# Editing a nanobody against a pectinesterase inhibitor domain

The target is a pectinesterase inhibitor domain-containing protein from the plant order Fagales. Its site is mostly helical, mixing nonpolar and charged side chains, with a few loop residues.

Target sequence, possibly one domain of the protein: MKFAAFLIVLVLLQQYSLKEVGADLISDTCGKTDRSYLCAKYLRMDPRGASARDAKGLTRVSYEFVLDSATGTLSRVKNLITGSNDPALKKYLNMCSNFYATIVSDKVPNALKNLDSNSYVTAASLMSDAMFEAQMCERSFSIGPDVRRSPLTDKNTMVINLSDIAMHLTTSLP

Starting nanobody: QVQLVETGGGLVQPGGSLRLSCTASGFTLIFSVLTWYRQAPGKQRELVAVIAFASGRTNYTDSVRGRFTISRDNTKNMVYLQMNSLKPEDTAVYYCNVFTSGSWGQGTQVTVSS

Co-folded model of the target and the binder:
Amino acid sequence: MKFAAFLIVLVLLQQYSLKEVGADLISDTCGKTDRSYLCAKYLRMDPRGASARDAKGLTRVSYEFVLDSATGTLSRVKNLITGSNDPALKKYLNMCSNFYATIVSDKVPNALKNLDSNSYVTAASLMSDAMFEAQMCERSFSIGPDVRRSPLTDKNTMVINLSDIAMHLTTSLP
Amino acid sequence: QVQLVETGGGLVQPGGSLRLSCTASGFTLIFSVLTWYRQAPGKQRELVAVIAFASGRTNYTDSVRGRFTISRDNTKNMVYLQMNSLKPEDTAVYYCNVFTSGSWGQGTQVTVSS
Repeated sequence: MKFAAFLIVLVLLQQYSLKEVGADLISDTCGKTDRSYLCAKYLRMDPRGASARDAKGLTRVSYEFVLDSATGTLSRVKNLITGSNDPALKKYLNMCSNFYATIVSDKVPNALKNLDSNSYVTAASLMSDAMFEAQMCERSFSIGPDVRRSPLTDKNTMVINLSDIAMHLTTSLP
Repeated sequence: QVQLVETGGGLVQPGGSLRLSCTASGFTLIFSVLTWYRQAPGKQRELVAVIAFASGRTNYTDSVRGRFTISRDNTKNMVYLQMNSLKPEDTAVYYCNVFTSGSWGQGTQVTVSS
């Protein structure tokens, strides 16, 4: 009777400890960046963040979030191209399509491979390149004399912020 | 605290050259995407050139392509903007920034006039 009650208490303490660790991992890991609020905000939006068991796992979640966000943005760009009658806007959207195709097909997939193999310098560089591509999409609308207001500012900002967070998380890995 | 300081501005005649420098303190630029912006009086701040520091990839706004060159020195934690064939419309305060920061330095004034 005493031994069984002790084991029940130990199991309950383990479950409580696991819940507290899951709640604190995002704050602790993001606290190592100068983006701690945005890092925690974004990683809590992704349900995979609650399943991460360590800083590397959480870093991997940030890469997956970049990929999902960039994939959604690429789809949005393609829809805007087919819906536009404005030649200058279509030109800029086609540039964005190429930038986001590079993020989705090259930069993030290769960054994931390098993260998984502990090649952190290479992984961080590839996430920096993903941020570069998204920034170039946003600036495409004002690169020439036929200036247009970007229809992608919120989506580009999200990919830029997520890529920056992913890069900083990567550089903080031991 | 991240700090970026712009230097190298001045007065130059049309067709002249200047080299701007951006110095980072409080962090390393190695994985940053650094952008030179400029702002002429009464105008919005506009992108001039961008560099992904690690890969060395660059891009430029059309009005400076072929005349301006952005480069970096990884060992000095510095970025440069070499400005050649300067025109009066290049007159502005030039800023460097990493990512979309909400905080801007004082910049460096470039004035191109006869």

The structures and binding effects described here, however plausible, are computed rather than measured. Numbering runs sequentially along each chain, not by an antibody scheme.

Initially, the binder's CDR1 and CDR2 loops cover the helical surface around target S128 and F132, CDR3 touches target I160, and the framework reaches target M136, R139 and I143. Each mutant is made from, and compared with, the best design so far, called the template.

## 1. F31T

Q: True or false: the F31T mutant is predicted to bind less tightly than the template.

A: True, much less tightly. In CDR1, F31 rests against target V121, A124, S125, M167 and T171, while its backbone hydrogen-bonds to target S128. The mutant has no reliable pose; threonine is probably too small to cover this largely nonpolar patch.

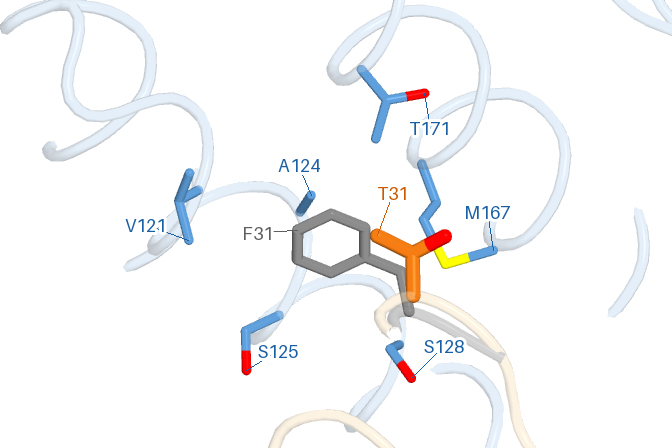
F31T overlaid on the template's pose near target V121, A124 and M167, with the old side chain gray, the new orange and target residues blue. Dashes in these pictures mark polar contacts in a single prediction; the text follows the consensus of the predictions, so the two can differ.

## 2. R57N

Q: Would you tell me whether R57N is expected to tighten or loosen binding?

A: Loosen it greatly. In CDR2, R57 lies against target F132 and forms a salt bridge with target E133, despite the target's positive K107 nearby. Short, neutral asparagine presumably cannot do both jobs, and no dependable complex emerges.

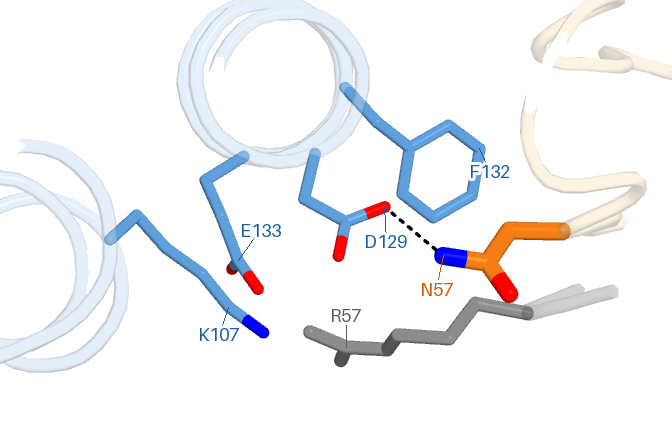
R57N beside target K107, F132 and E133.

## 3. F31Q

Q: Could you assess whether F31Q makes a better or worse predicted binder?

A: A far worse one, with no convincing placement on the target. Glutamine is longer than threonine but also polar, suggesting that the patch around target V121 and M167 needs nonpolar surface as well as reach.

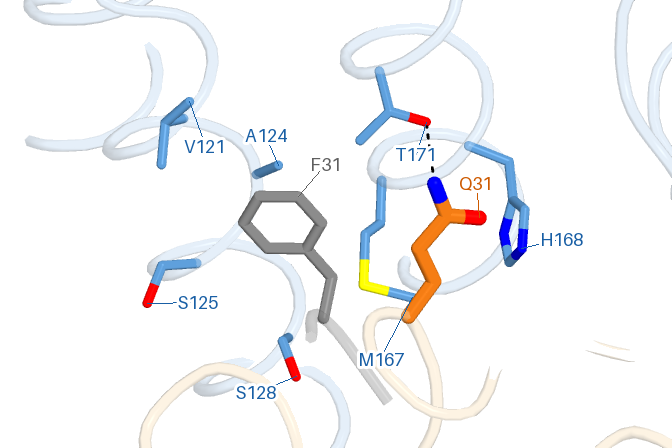
F31Q beside target V121, M167 and T171.

## 4. R57Q

Q: True or false: R57Q weakens modelled binding.

A: True, severely, and the pose is uncertain. Glutamine reaches farther than asparagine, yet it too lacks the charge to pair with target E133, which may explain their shared result.

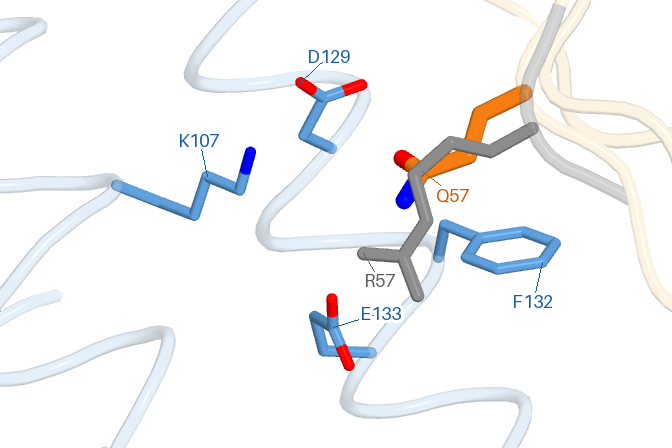
R57Q beside target F132 and E133.

## 5. R57W

Q: Would you say the R57W mutant is predicted to bind more tightly or more loosely?

A: Much more loosely, with no trustworthy pose. Tryptophan could in principle stack against target F132, but an aromatic ring seems a poor substitute for arginine's flexible, charged chain.

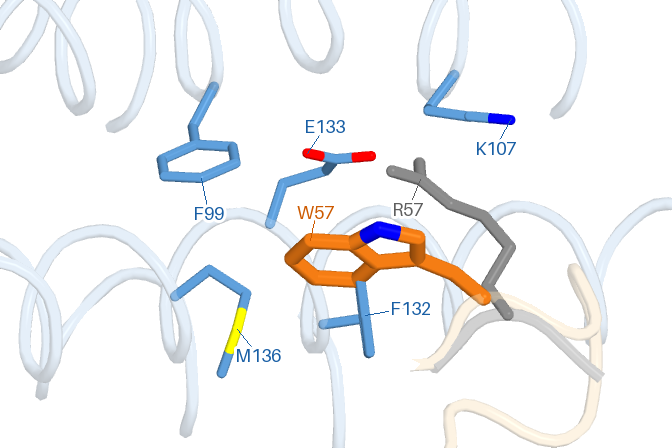
R57W overlaid on the template's pose near target F99, F132 and E133.

## 6. S32R

Q: Could you judge whether S32R makes a better or worse predicted binder?

A: A better one. In CDR1, serine only grazes target S128, whereas arginine forms a salt bridge with target D34 and a hydrogen bond with target H168. Its length and charge likely bring these partners within reach. S32R joins the template.

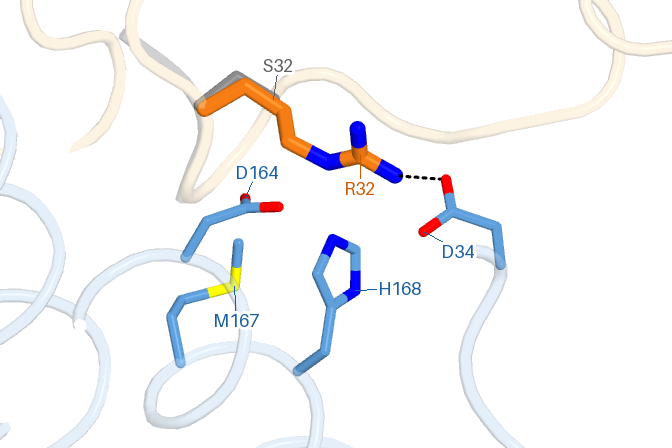
S32R beside target D34, D164 and H168.

## 7. R57W

Q: True or false: with S32R present, R57W lowers predicted affinity.

A: True, sharply. The template's R57 still engages target F132 and E133, and tryptophan again leaves the pose unresolved. The added arginine in CDR1 apparently cannot compensate.

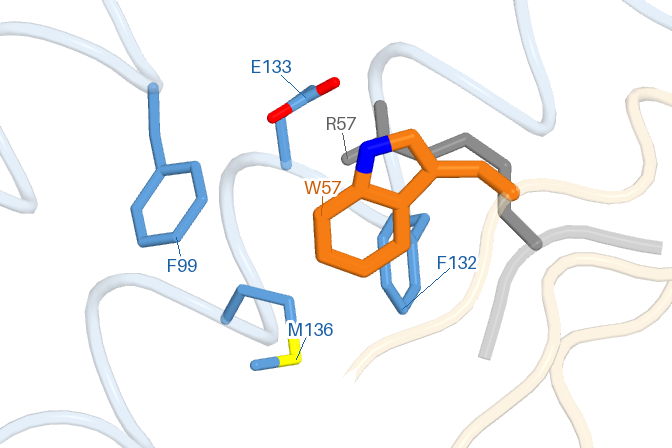
R57W beside target F132, E133 and M136.

## 8. V33L

Q: Would you tell me whether V33L tightens or loosens computed binding?

A: It loosens it greatly. In CDR1, V33 nestles against target M131, F132 and Q135, but the mutant cannot be placed reliably. Leucine is also nonpolar, so the trouble may be shape: it branches farther from the backbone.

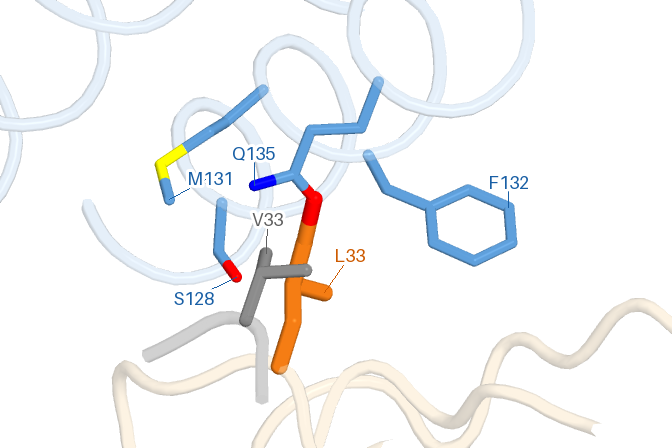
V33L beside target M131, F132 and Q135.

## 9. V33W

Q: Is V33W expected to make a better or worse binder?

A: A far worse one, without a credible pose. The large indole ring probably cannot fit where valine meets target M131 and F132.

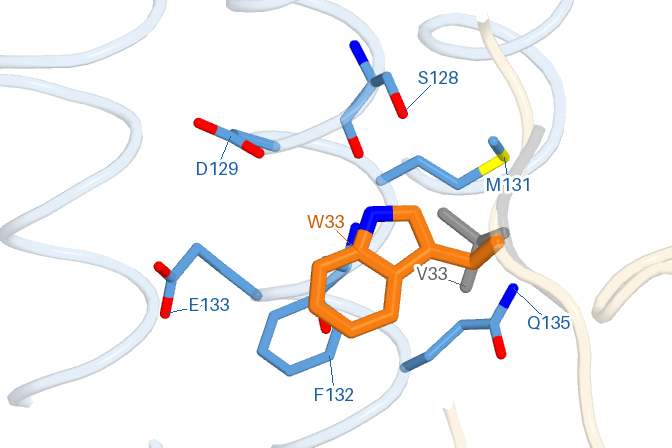
V33W overlaid on the template's pose near target M131, F132 and Q135.

## 10. S55Y

Q: True or false: the S55Y mutant is modelled to bind less tightly.

A: True, by a wide margin. In CDR2, S55 hydrogen-bonds to target D129. Tyrosine keeps a hydroxyl but carries it beyond a bulky ring, plausibly overshooting that partner. No reliable pose is available to confirm this.

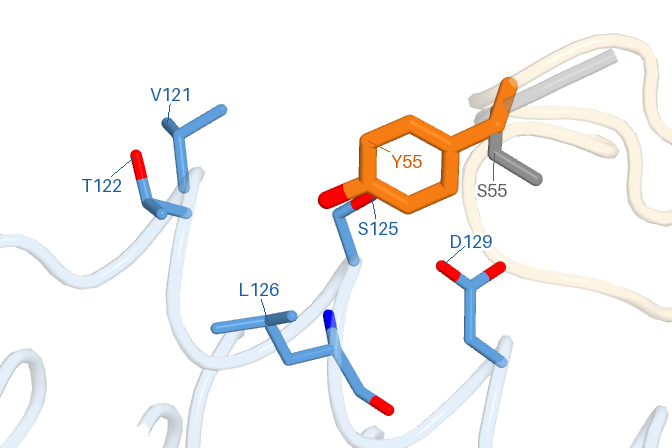
S55Y overlaid on the template's pose near target S125, L126 and D129.

## 11. A52L

Q: Would you expect tighter or looser modelled binding from A52L?

A: Much looser. In CDR2, A52 sets its methyl group against target F132. With leucine the complex becomes uncertain, perhaps because the added bulk holds the loop away from the helix.

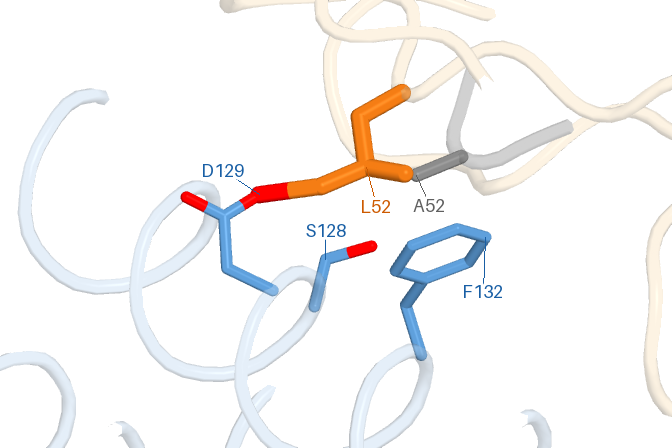
A52L beside target S128, D129 and F132.

## 12. R57N and T58L

Q: Could you assess whether R57N with T58L makes a better or worse predicted binder?

A: A far worse one. Binder N57 still touches target F132, but the salt bridge to target E133 is gone. Neighbouring position 58 only brushes target F132 before and after, and binder V33 loses contact with target M131. The result fits the earlier R57N mutant, though T58L's own effect is unknown.

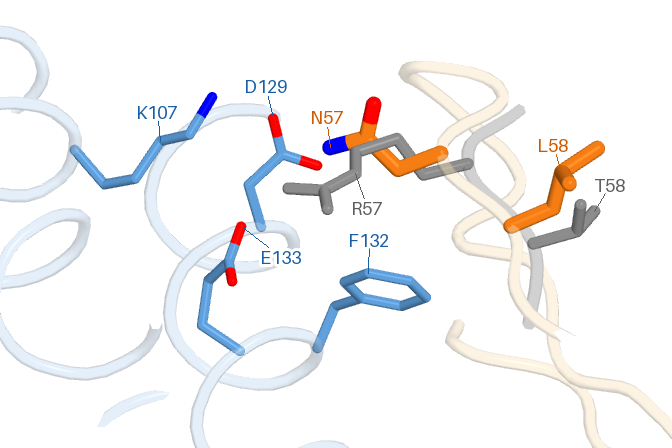
R57N and T58L beside target F132 and E133.

## 13. I30L and V33I

Q: True or false: I30L with V33I is predicted to weaken binding.

A: False; predicted binding is much tighter. CDR1 position 30 makes no lasting target contact with either side chain. Binder I33 keeps valine's contacts with target M131 and F132, though not Q135. Meanwhile, binder R32 loses its salt bridge to target D34 and sits near the target's positive R35.

These contacts do not explain the gain. Isoleucine, unlike leucine, keeps valine's branching near the backbone and may fill the space better, but neither edit is tested alone. Both join the template.

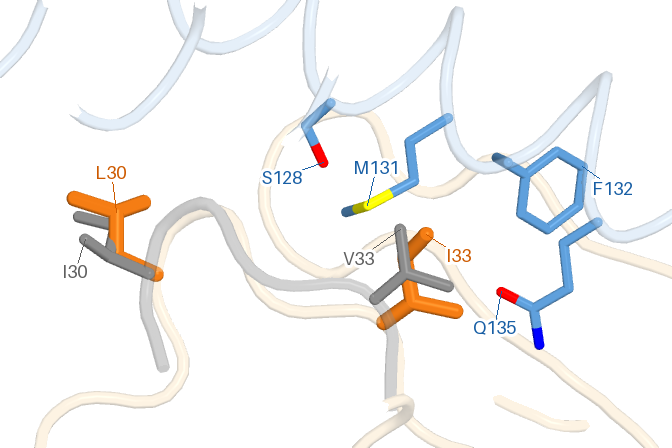
V33I and I30L, shown with target M131, F132 and Q135.

## 14. R32Q

Q: Would you say R32Q gives tighter or looser predicted binding?

A: Looser. Glutamine removes the like-charge pairing with target R35, but only skims target S128, M167 and H168. Arginine's reach or charge may still help near the target's acidic D34 and D164, although the contacts leave this unsettled. The template keeps R32.

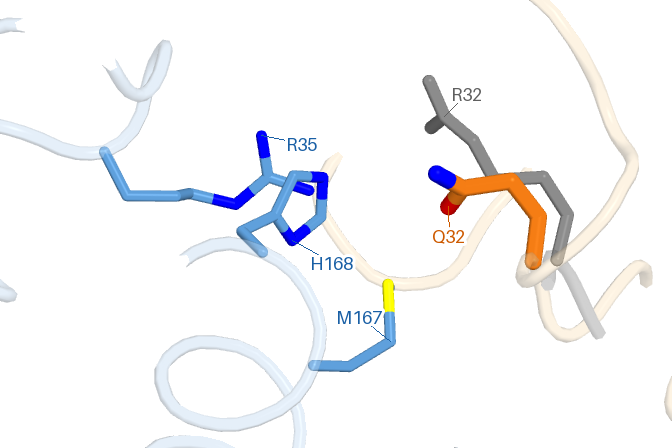
R32Q beside target R35, M167 and H168.

## 15. F99L

Q: Could you judge whether F99L makes a better or worse modelled binder?

A: A better one. In CDR3, leucine keeps phenylalanine's contacts with target Q135 and I160 and adds target M131. Binder T100 now rests against target D164 and hydrogen-bonds to it, while binder R32 is no longer close to target R35. The smaller side chain may let CDR3 settle closer. F99L joins the template.

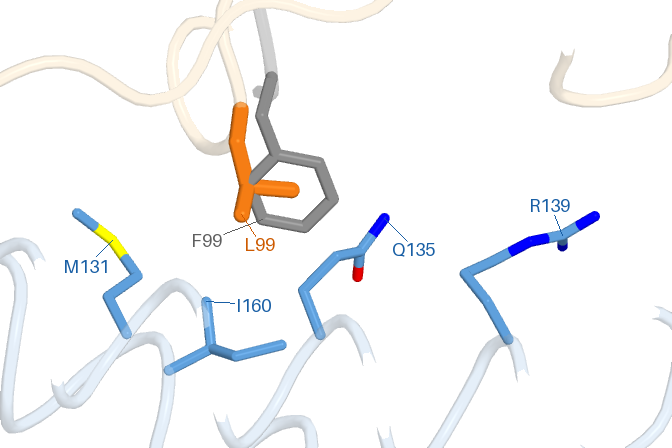
Binder F99L beside target M131, Q135 and I160.

## 16. F31Y and R57F

Q: True or false: F31Y with R57F lowers computed affinity.

A: True, drastically, and no dependable pose remains. Tyrosine adds a hydroxyl to the ring facing target V121 and M167, while phenylalanine removes the charge paired with target E133. Either or both could be responsible.

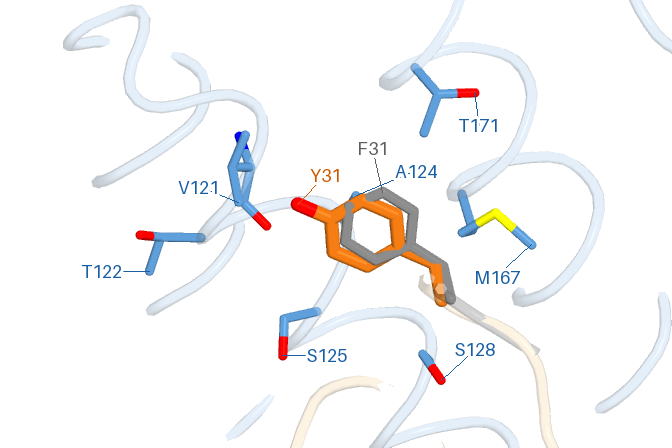
F31Y overlaid on the template's pose near target V121, A124 and M167.

## 17. R32S and F53W

Q: Would you tell me whether R32S with F53W tightens or loosens predicted binding?

A: It loosens it greatly. Binder R32 lightly touches target D34, S128, D164, M167 and H168; serine has no lasting contact, nor does either aromatic residue at CDR2 position 53. Binder A54 loses contact with target S125, and binder S55 its hydrogen bond to target D129, although binder T100 gains one to target R35. Tryptophan may shift CDR2, but the edits' effects cannot be separated. Neither is kept.

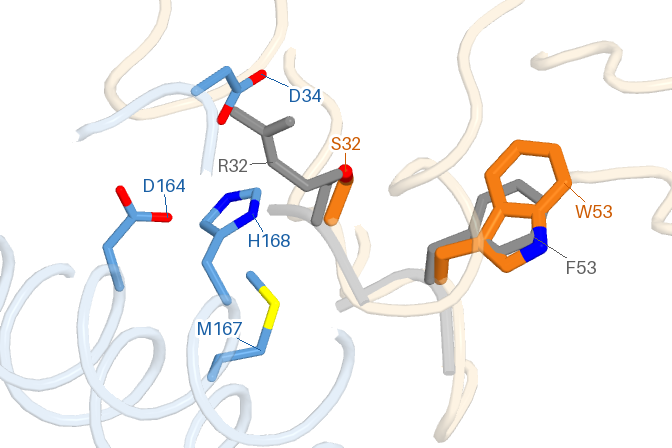
R32S and F53W, shown with target D34, D164 and H168.

## The resulting design

The best design is mutant 15, carrying I30L, S32R, V33I and F99L. It is predicted to bind far better than the starting nanobody, with a confidently modelled interface.

Its sequence: QVQLVETGGGLVQPGGSLRLSCTASGFTLLFRILTWYRQAPGKQRELVAVIAFASGRTNYTDSVRGRFTISRDNTKNMVYLQMNSLKPEDTAVYYCNVLTSGSWGQGTQVTVSS

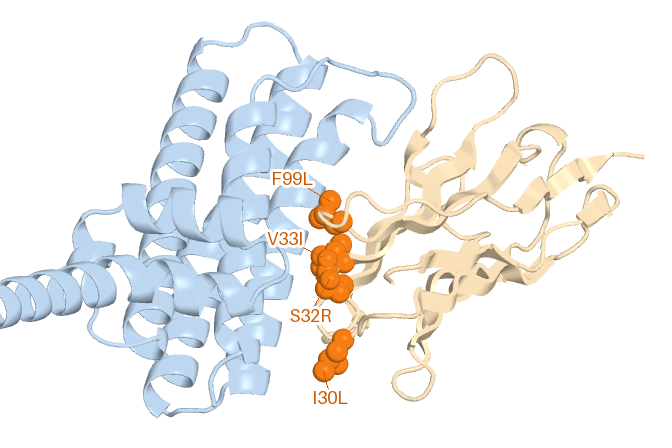
The whole final complex, with the target pale blue, the binder pale orange and side chains that differ from the start as orange spheres.

## What this target wants

The predictions favor a closely fitted nonpolar core: binder F31 against target V121, A124 and M167, a small A52 against target F132, and L99 against target M131 and I160. Beside target M131 and F132, they favor isoleucine at binder position 33, at least when paired with L30.

Around this core, they favor arginine at binder positions 32 and 57, the latter paired with target E133, and a small hydrogen-bond donor at 55 for target D129. Binder T100 meets target D164, and framework residues L47, V50, N59, T61 and D62 extend the interface, though none of these is varied.

The predictions argue against polar replacements for F31, neutral replacements for R57, leucine or tryptophan at 33, and bulky side chains at 52 or 55.